Mutational analysis of a nanobody designed against a bacterial sigma-70 region 4 protein

The target was a bacterial RNA polymerase sigma factor 70 region 4 type 2 domain-containing protein.

Target sequence: MMVETLQRFIAEELTDRQREAMVAVMFEGMPLEEAARRMDTNRNALYKLLHDARKKLKKRIEAEDLSPGEVLEAIGEG

Starting nanobody (VHH), numbered sequentially along the chain: EVQLVESGGGLVKPGGSLRLSCAASGFKGRVLASFWFRQAPGKEREFVSAIPRSGRTKYADSVKGRFTISRDNAKNSLYLQMNSLRAEDTAVYYCVTLELYSRELRTYWGQGTLVTVSS

Predicted complex (target, then binder):
């Protein structure tokens, strides 16, 4: 899976809030508590936003019969 | 204009080492992640390694333990140290960057640098 494909799926599948959460936590590495404060939410709600975002991306990747997300795992998975 | 310029490719014998560099300029926003991809003759481009802004590096299984990605933010440079090179590592290697600017994600590719691993 190419980086442009991930970029496109992020733009097409995620809400603005989900994208904001993904950028803060997965790309920037911001701790969940800090990201939640900046987004005016709480840790549990933020965790759900990230979970739902990853689920949407995984579903889209599978729907297009693409190889799994080494790129997706590389940008945000610990 | 964003420019990514790779260098350091060449001919090396199996078991040898090379260090690739990528000089970057022209970004207007934040670099969220940088990557190395490669394309062997007759094959699709494939993921090699990533370093997101968080610093949590990732590697393709085929290169784990042999390749190391790093960056120098002061020089706007990305590196790939390649050790214990094998014939199957022969490919054009590409520097790739994901930028966030004005809430938009943008992907940029360098021109590539050729690595040939041959006896």
């Amino acid at each position: 899976m190419m980086v442009e494909t991930l970029q496109r799926f992020i733009a097409e599948e995620l809400t603005d809030r989900q994208r904001e959460a993904m950028v803060a936590v997965m790309f920037e590495g911001m701790p969940l508590e800090e990201a939640a404060r900046r987004m005016d939410t709480n840790r549990n709600a933020l965790y759900k936003l990230l979970h739902d975002a990853r689920k949407k991306l995984k579903k889209r990747i599978e729907a297009e019969d693409l190889s799994p997300g080494e790129v997706l795992e590389a940008i945000g998975e610990g | 204009e964003v420019q990514l310029v790779e260098s350091g490719g060449g001919l090396v014998k199996p078991g040898g080492s090379l260090r690739l560099s990528c000089a970057a300029s022209g970004f207007k926003g934040r670099v969220l992640a940088s990557f190395w991809f490669r394309q062997a003759p007759g094959k699709e481009r494939e993921f090699v390694s990533a370093i997101p802004r968080s610093g949590r590096t990732k590697y393709a299984d085929s290169v784990k333990g042999r390749f190391t990605i790093s960056r120098d933010n002061a020089k706007n440079s990305l590196y790939l140290q390649m050790n214990s090179l094998r014939a199957e590592d022969t490919a054009v290697y590409y520097c790739v960057t994901l930028e966030l600017y004005s809430r938009e994600l943008r992907t940029y590719w360098g021109q590539g640098t050729l690595v040939t691993v041959s006896s």

All structures and binding effects were computed rather than measured, and may be mistaken.

Trial 1. L98→G removed a CDR3 side chain that rested against target V3 and F27. The variant was predicted to bind far less avidly than the starting design, which remained the current lead. No reliable complex emerged, probably because glycine left a gap between these hydrophobic residues and made the loop more flexible.

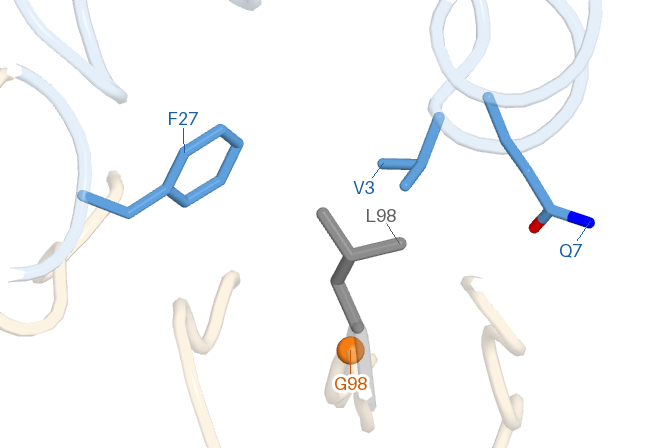
L98→G overlaid on the earlier pose near target V3, Q7 and F27, with the old side chain gray, the new residue orange and the target residues blue. In every panel, a dashed line is a polar contact in that particular model; some don't hold up in repeat predictions, and the text doesn't count them.

Trial 2. In L32→T + T107→N, the CDR1 leucine had touched target V23 and F27, while the CDR3 threonine had met target V3 and E4 and hydrogen-bonded to Q7. With both applied, predicted binding fell sharply. The binder could not be placed with confidence. Added polarity at either site may have disrupted packing.

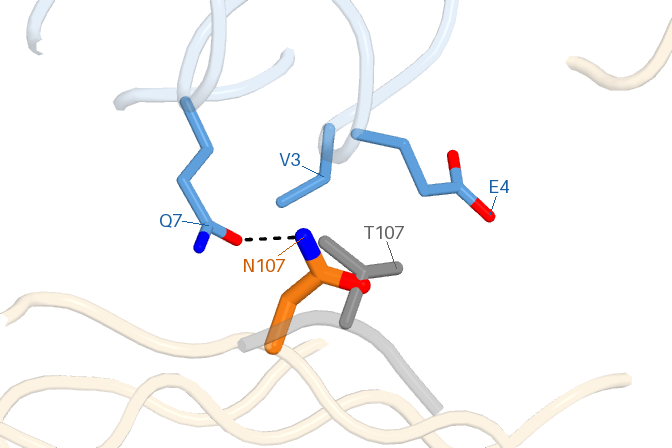
T107→N beside target V3, E4 and Q7.

Trial 3. K58→L + L105→Y replaced a CDR2 lysine lying against target E73 and A74 and a CDR3 leucine contacting target Q7 and I10. The binder's modelled hold loosened. These contacts persisted and Y105 also reached target R19, so the contacts did not explain the decline.

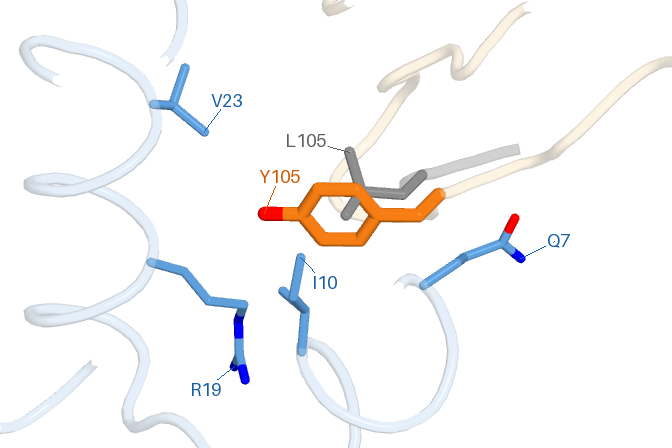
L105→Y with target Q7, I10, R19 and V23.

Trial 4. K28→T + L98→W changed a CDR1 lysine with no stable target contact and the leucine facing target V3 and F27. The pair brought a decline in predicted binding. W98 additionally reached target L6, Q7, I10 and I75, but binder F35 lost target V3 and binder F37 lost target M2, suggesting that the large ring disturbed its neighbours.

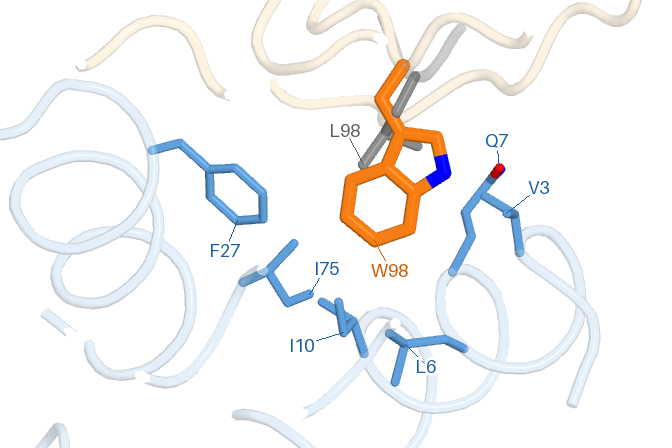
L98→W among target V3, L6, Q7, I10, F27 and I75.

Trial 5. L98→W was made alone, again at the contact with target V3 and F27. Binding was predicted to weaken relative to the current lead. W98 spread as widely as before, while binder A33, F37 and V96 lost contact with target F27, M2 and V3, respectively. In this background, accommodating tryptophan apparently cost more than its extra surface returned.

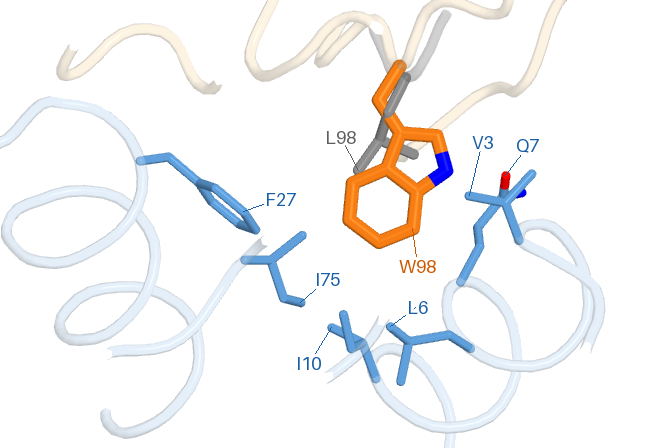
L98→W with target V3, L6, Q7, I10, F27 and I75.

Trial 6. R56→M replaced a CDR2 arginine that only grazed target A74 and G78. The variant's computed affinity appeared about equal to that of the current lead, and it was not kept. M56 merely brushed target E77, consistent with a peripheral position whose charge mattered little.

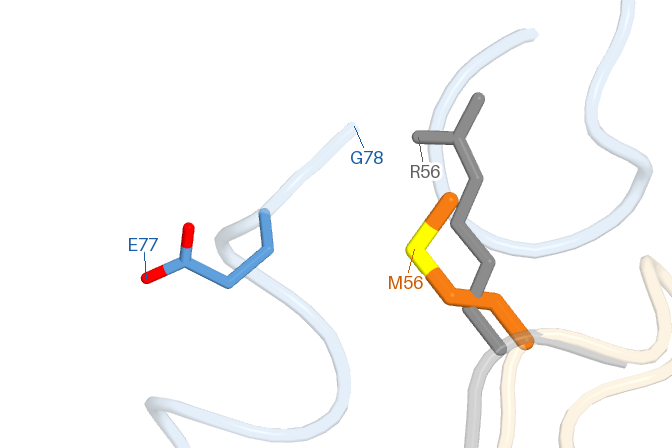
R56→M near target E77 and G78.

Trial 7. S54→T + T107→Q altered a CDR2 serine, whose backbone hydrogen-bonded to that of target F27, and the threonine against target V3, E4 and Q7. This binder was expected to bind much less avidly than the current lead. It had no dependable pose. Glutamine may have been too long for its site, or branched threonine may have strained CDR2.

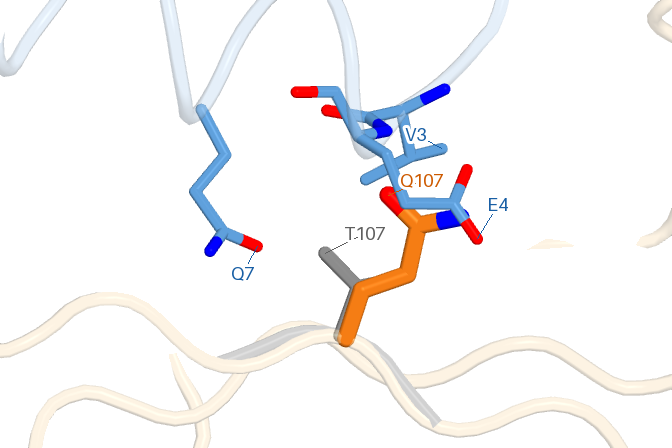
T107→Q overlaid on the earlier pose, with target V3, E4 and Q7.

Trial 8. T107→V exchanged a hydroxyl for a methyl group on the residue that touched target V3 and E4 and hydrogen-bonded to Q7. Predicted binding stayed roughly flat, and threonine was retained. V107 lost the hydrogen bonds but lay against the same residues, suggesting that a compact, branched shape mattered more than those bonds.

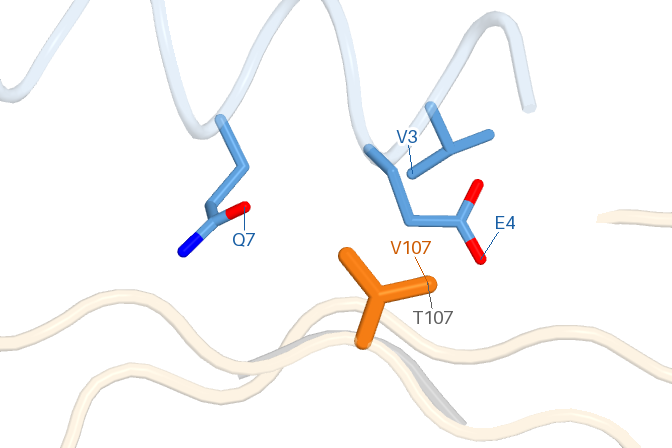
T107→V beside target V3, E4 and Q7.

Trial 9. S54→G removed the side chain from the residue paired with the backbone of target F27. The binder's modelled hold was essentially maintained, and the current lead stood. The hydrogen bond survived, presumably because it required only main-chain atoms.

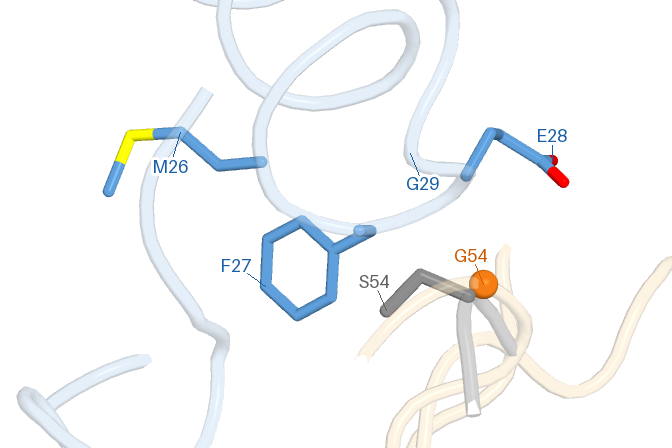
S54→G alongside target M26, F27, E28 and G29.

Trial 10. V96→Y enlarged a residue at the base of CDR3 that touched target V3. Its introduction gave a steep decline in predicted binding. No trustworthy pose was found, and the likeliest cause was a lack of room for an aromatic ring.

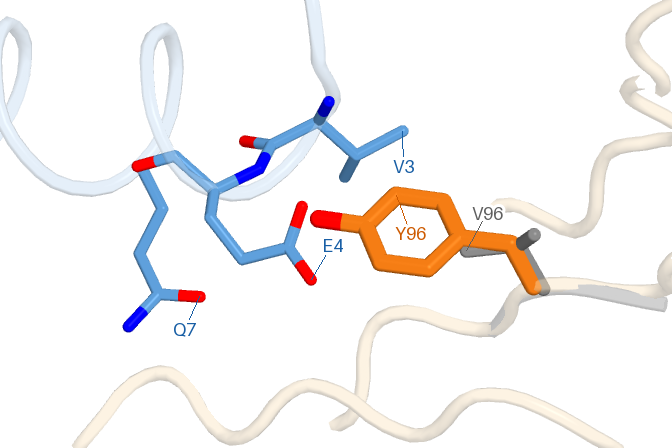
V96→Y overlaid on the earlier pose, with target V3, E4 and Q7.

Trial 11. A50→G + P52→N changed CDR2 residues with marginal contacts, the alanine to target A74 and the proline to target F27, A74 and I75. The prediction was for greatly weakened binding. The complex was left uncertain. Such light contacts hardly explained the loss, but both mutations could have made CDR2 more mobile and less hydrophobic.

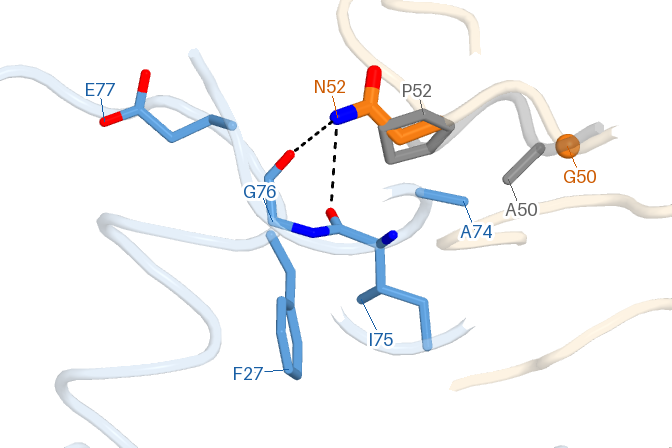
A50→G + P52→N near target F27, A74, I75, G76 and E77.

Trial 12. L32→K + A33→Y replaced adjacent CDR1 residues that both met target F27, the leucine also touching target V23. Computed affinity appeared far lower than that of the current lead. No binding mode was well defined. Either a charge or a bulky ring may have been incompatible with this hydrophobic patch.

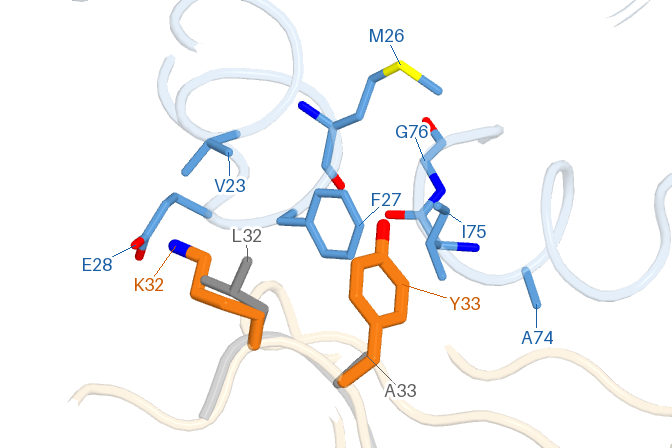
L32→K + A33→Y overlaid on the earlier pose, with target residues including V23, F27, E28 and I75.

Trial 13. A50→I + K58→N + L100→Y involved the alanine that grazed target A74, the lysine on target E73 and A74, and a CDR3 leucine on target V23. The variant was predicted to bind more avidly and became the current lead. I50 settled against target A74, N58 hydrogen-bonded to the backbone of target E70, and Y100 spanned target R19 and V23. Together these gains plausibly outweighed the loss of the salt bridge from binder R53 to target E28 and of the contacts of binder V96 and L98 with target V3.

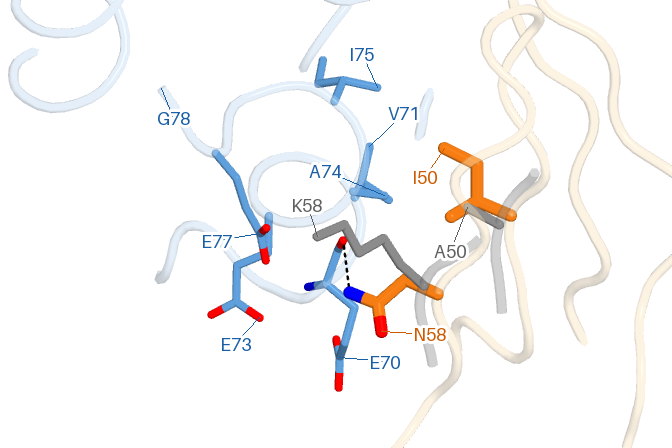
A50→I + K58→N with target residues including E70, V71, E73 and A74.

Trial 14. L98→W was applied to the new lead, in which the leucine rested only on target F27. Predicted binding stayed about level, and the mutation was not adopted. W98 added target V3, L6, Q7 and I10, while binder F37, P52 and L105 lost target M2, I75 and I10, respectively. The contrast with trial 5 suggested that this background accommodated the ring more easily.

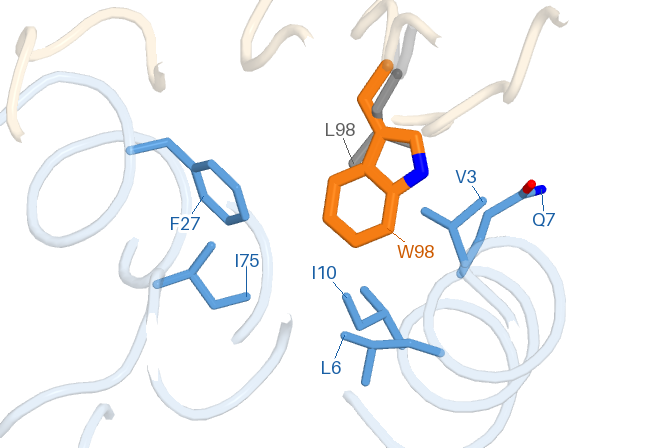
L98→W facing target V3, L6, Q7, I10, F27 and I75.

Trial 15. Y59→F + L105→Y + T107→N changed a CDR2 tyrosine that skimmed target E70, the leucine on target Q7 and I10, and the threonine on target V3, E4 and Q7. The modelled hold loosened drastically. No pose could be assigned reliably. Both CDR3 mutations had appeared in earlier unfavorable combinations, making them plausible causes, although neither was isolated.

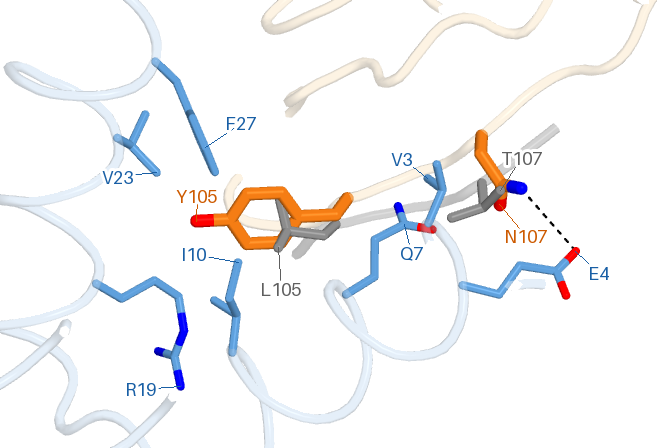
L105→Y + T107→N with target residues including V3, E4, Q7, I10 and R19.

Trial 16. L32→V shortened the CDR1 side chain lying on target V23 and F27. It yielded an improvement in predicted binding and was carried forward. V32 contacted target F27 and E28. Elsewhere, binder N58 gained a hydrogen bond to target E73, binder R103 gained a backbone hydrogen bond to target R19, and binder D61 no longer sat near the like-charged target E70. A smaller but still nonpolar residue may have let the whole binder seat better.

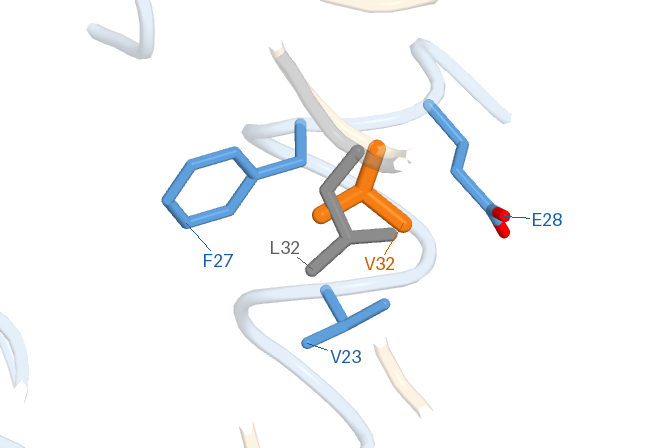
L32→V beside target V23, F27 and E28.

Trial 17. R30→H + R56→N + V96→K replaced a CDR1 arginine salt-bridged to target E28, an arginine now resting on target A74, and a valine lightly touching target V3. Binding was predicted to be much weaker than for the current lead. The complex could not be modelled with confidence. Loss of the salt bridge and burial of a long, charged lysine were both credible causes.

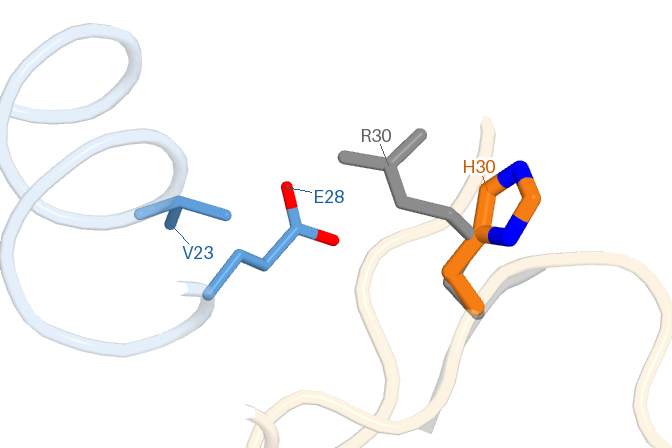
R30→H overlaid on the earlier pose, with target V23 and E28.

Trial 18. P52→L + L98→W changed the proline now lying against target A74 and I75 and the leucine on target F27. Computed affinity appeared higher, and the variant became the current lead. L52 kept the proline's partners, W98 covered target V3, L6, Q7, I10 and F27, and binder R56 gained a hydrogen bond to the backbone of target A74. An adjusted CDR2 may have helped the tryptophan fit, but neither mutation was tested alone in this background.

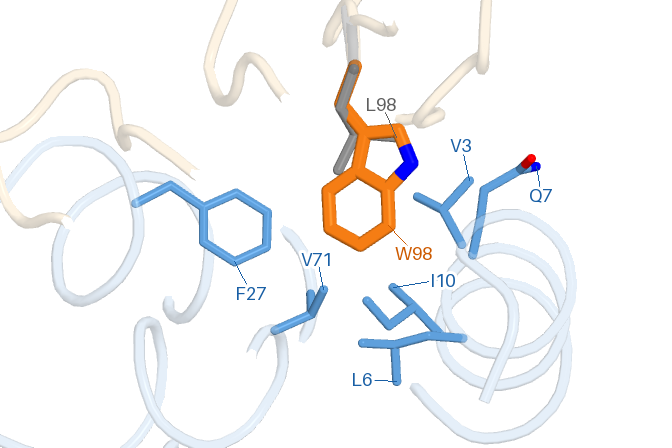
L98→W among target V3, L6, Q7, I10, F27 and V71.

The best design overall was that of trial 18. It carried L32→V + A50→I + P52→L + K58→N + L98→W + L100→Y, had a confidently modelled interface, and was predicted to bind far better than the starting nanobody.

Final sequence: EVQLVESGGGLVKPGGSLRLSCAASGFKGRVVASFWFRQAPGKEREFVSIILRSGRTNYADSVKGRFTISRDNAKNSLYLQMNSLRAEDTAVYYCVTWEYYSRELRTYWGQGTLVTVSS

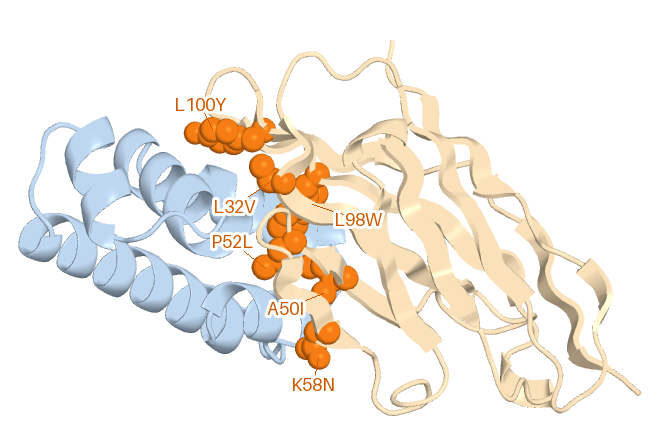
The final complex, with the target pale blue, the binder pale orange and the side chains that differ from the start shown as orange spheres.

Overall, the predictions favored a binder that covered the target's hydrophobic helical surfaces with well-fitted nonpolar side chains. In the final CDR3, W98, Y100 and L105 together covered target V3, L6, I10, V23 and F27. In CDR2, aliphatic I50 and L52 met target V71, A74 and I75. The unchanged binder aromatics F35, F37, F47 and W109 lay around target M2, V3 and V71. Polar contacts completed the interface: binder R30 paired with target E28, binder N58 hydrogen-bonded to target E70 and E73, and the binder backbone at 53 and 54 bonded to that of target F27.

The predictions also favored compact, branched residues at binder positions 32 (valine), 96 (valine) and 107 (threonine or valine), and tolerated glycine at 54 and methionine at 56. They disfavored glycine at 98 and tyrosine at 96. On the weaker evidence of combined mutations, they also argued against polar or charged residues at 32, bulk at 33, lysine at 96, tyrosine at 105, amides at 107, loss of R30 and a more flexible CDR2 at 50 and 52. Tryptophan at 98 was unfavorable at first, later neutral, and finally part of an improvement, so its broad contact appeared worthwhile only when the surrounding interface could accommodate it.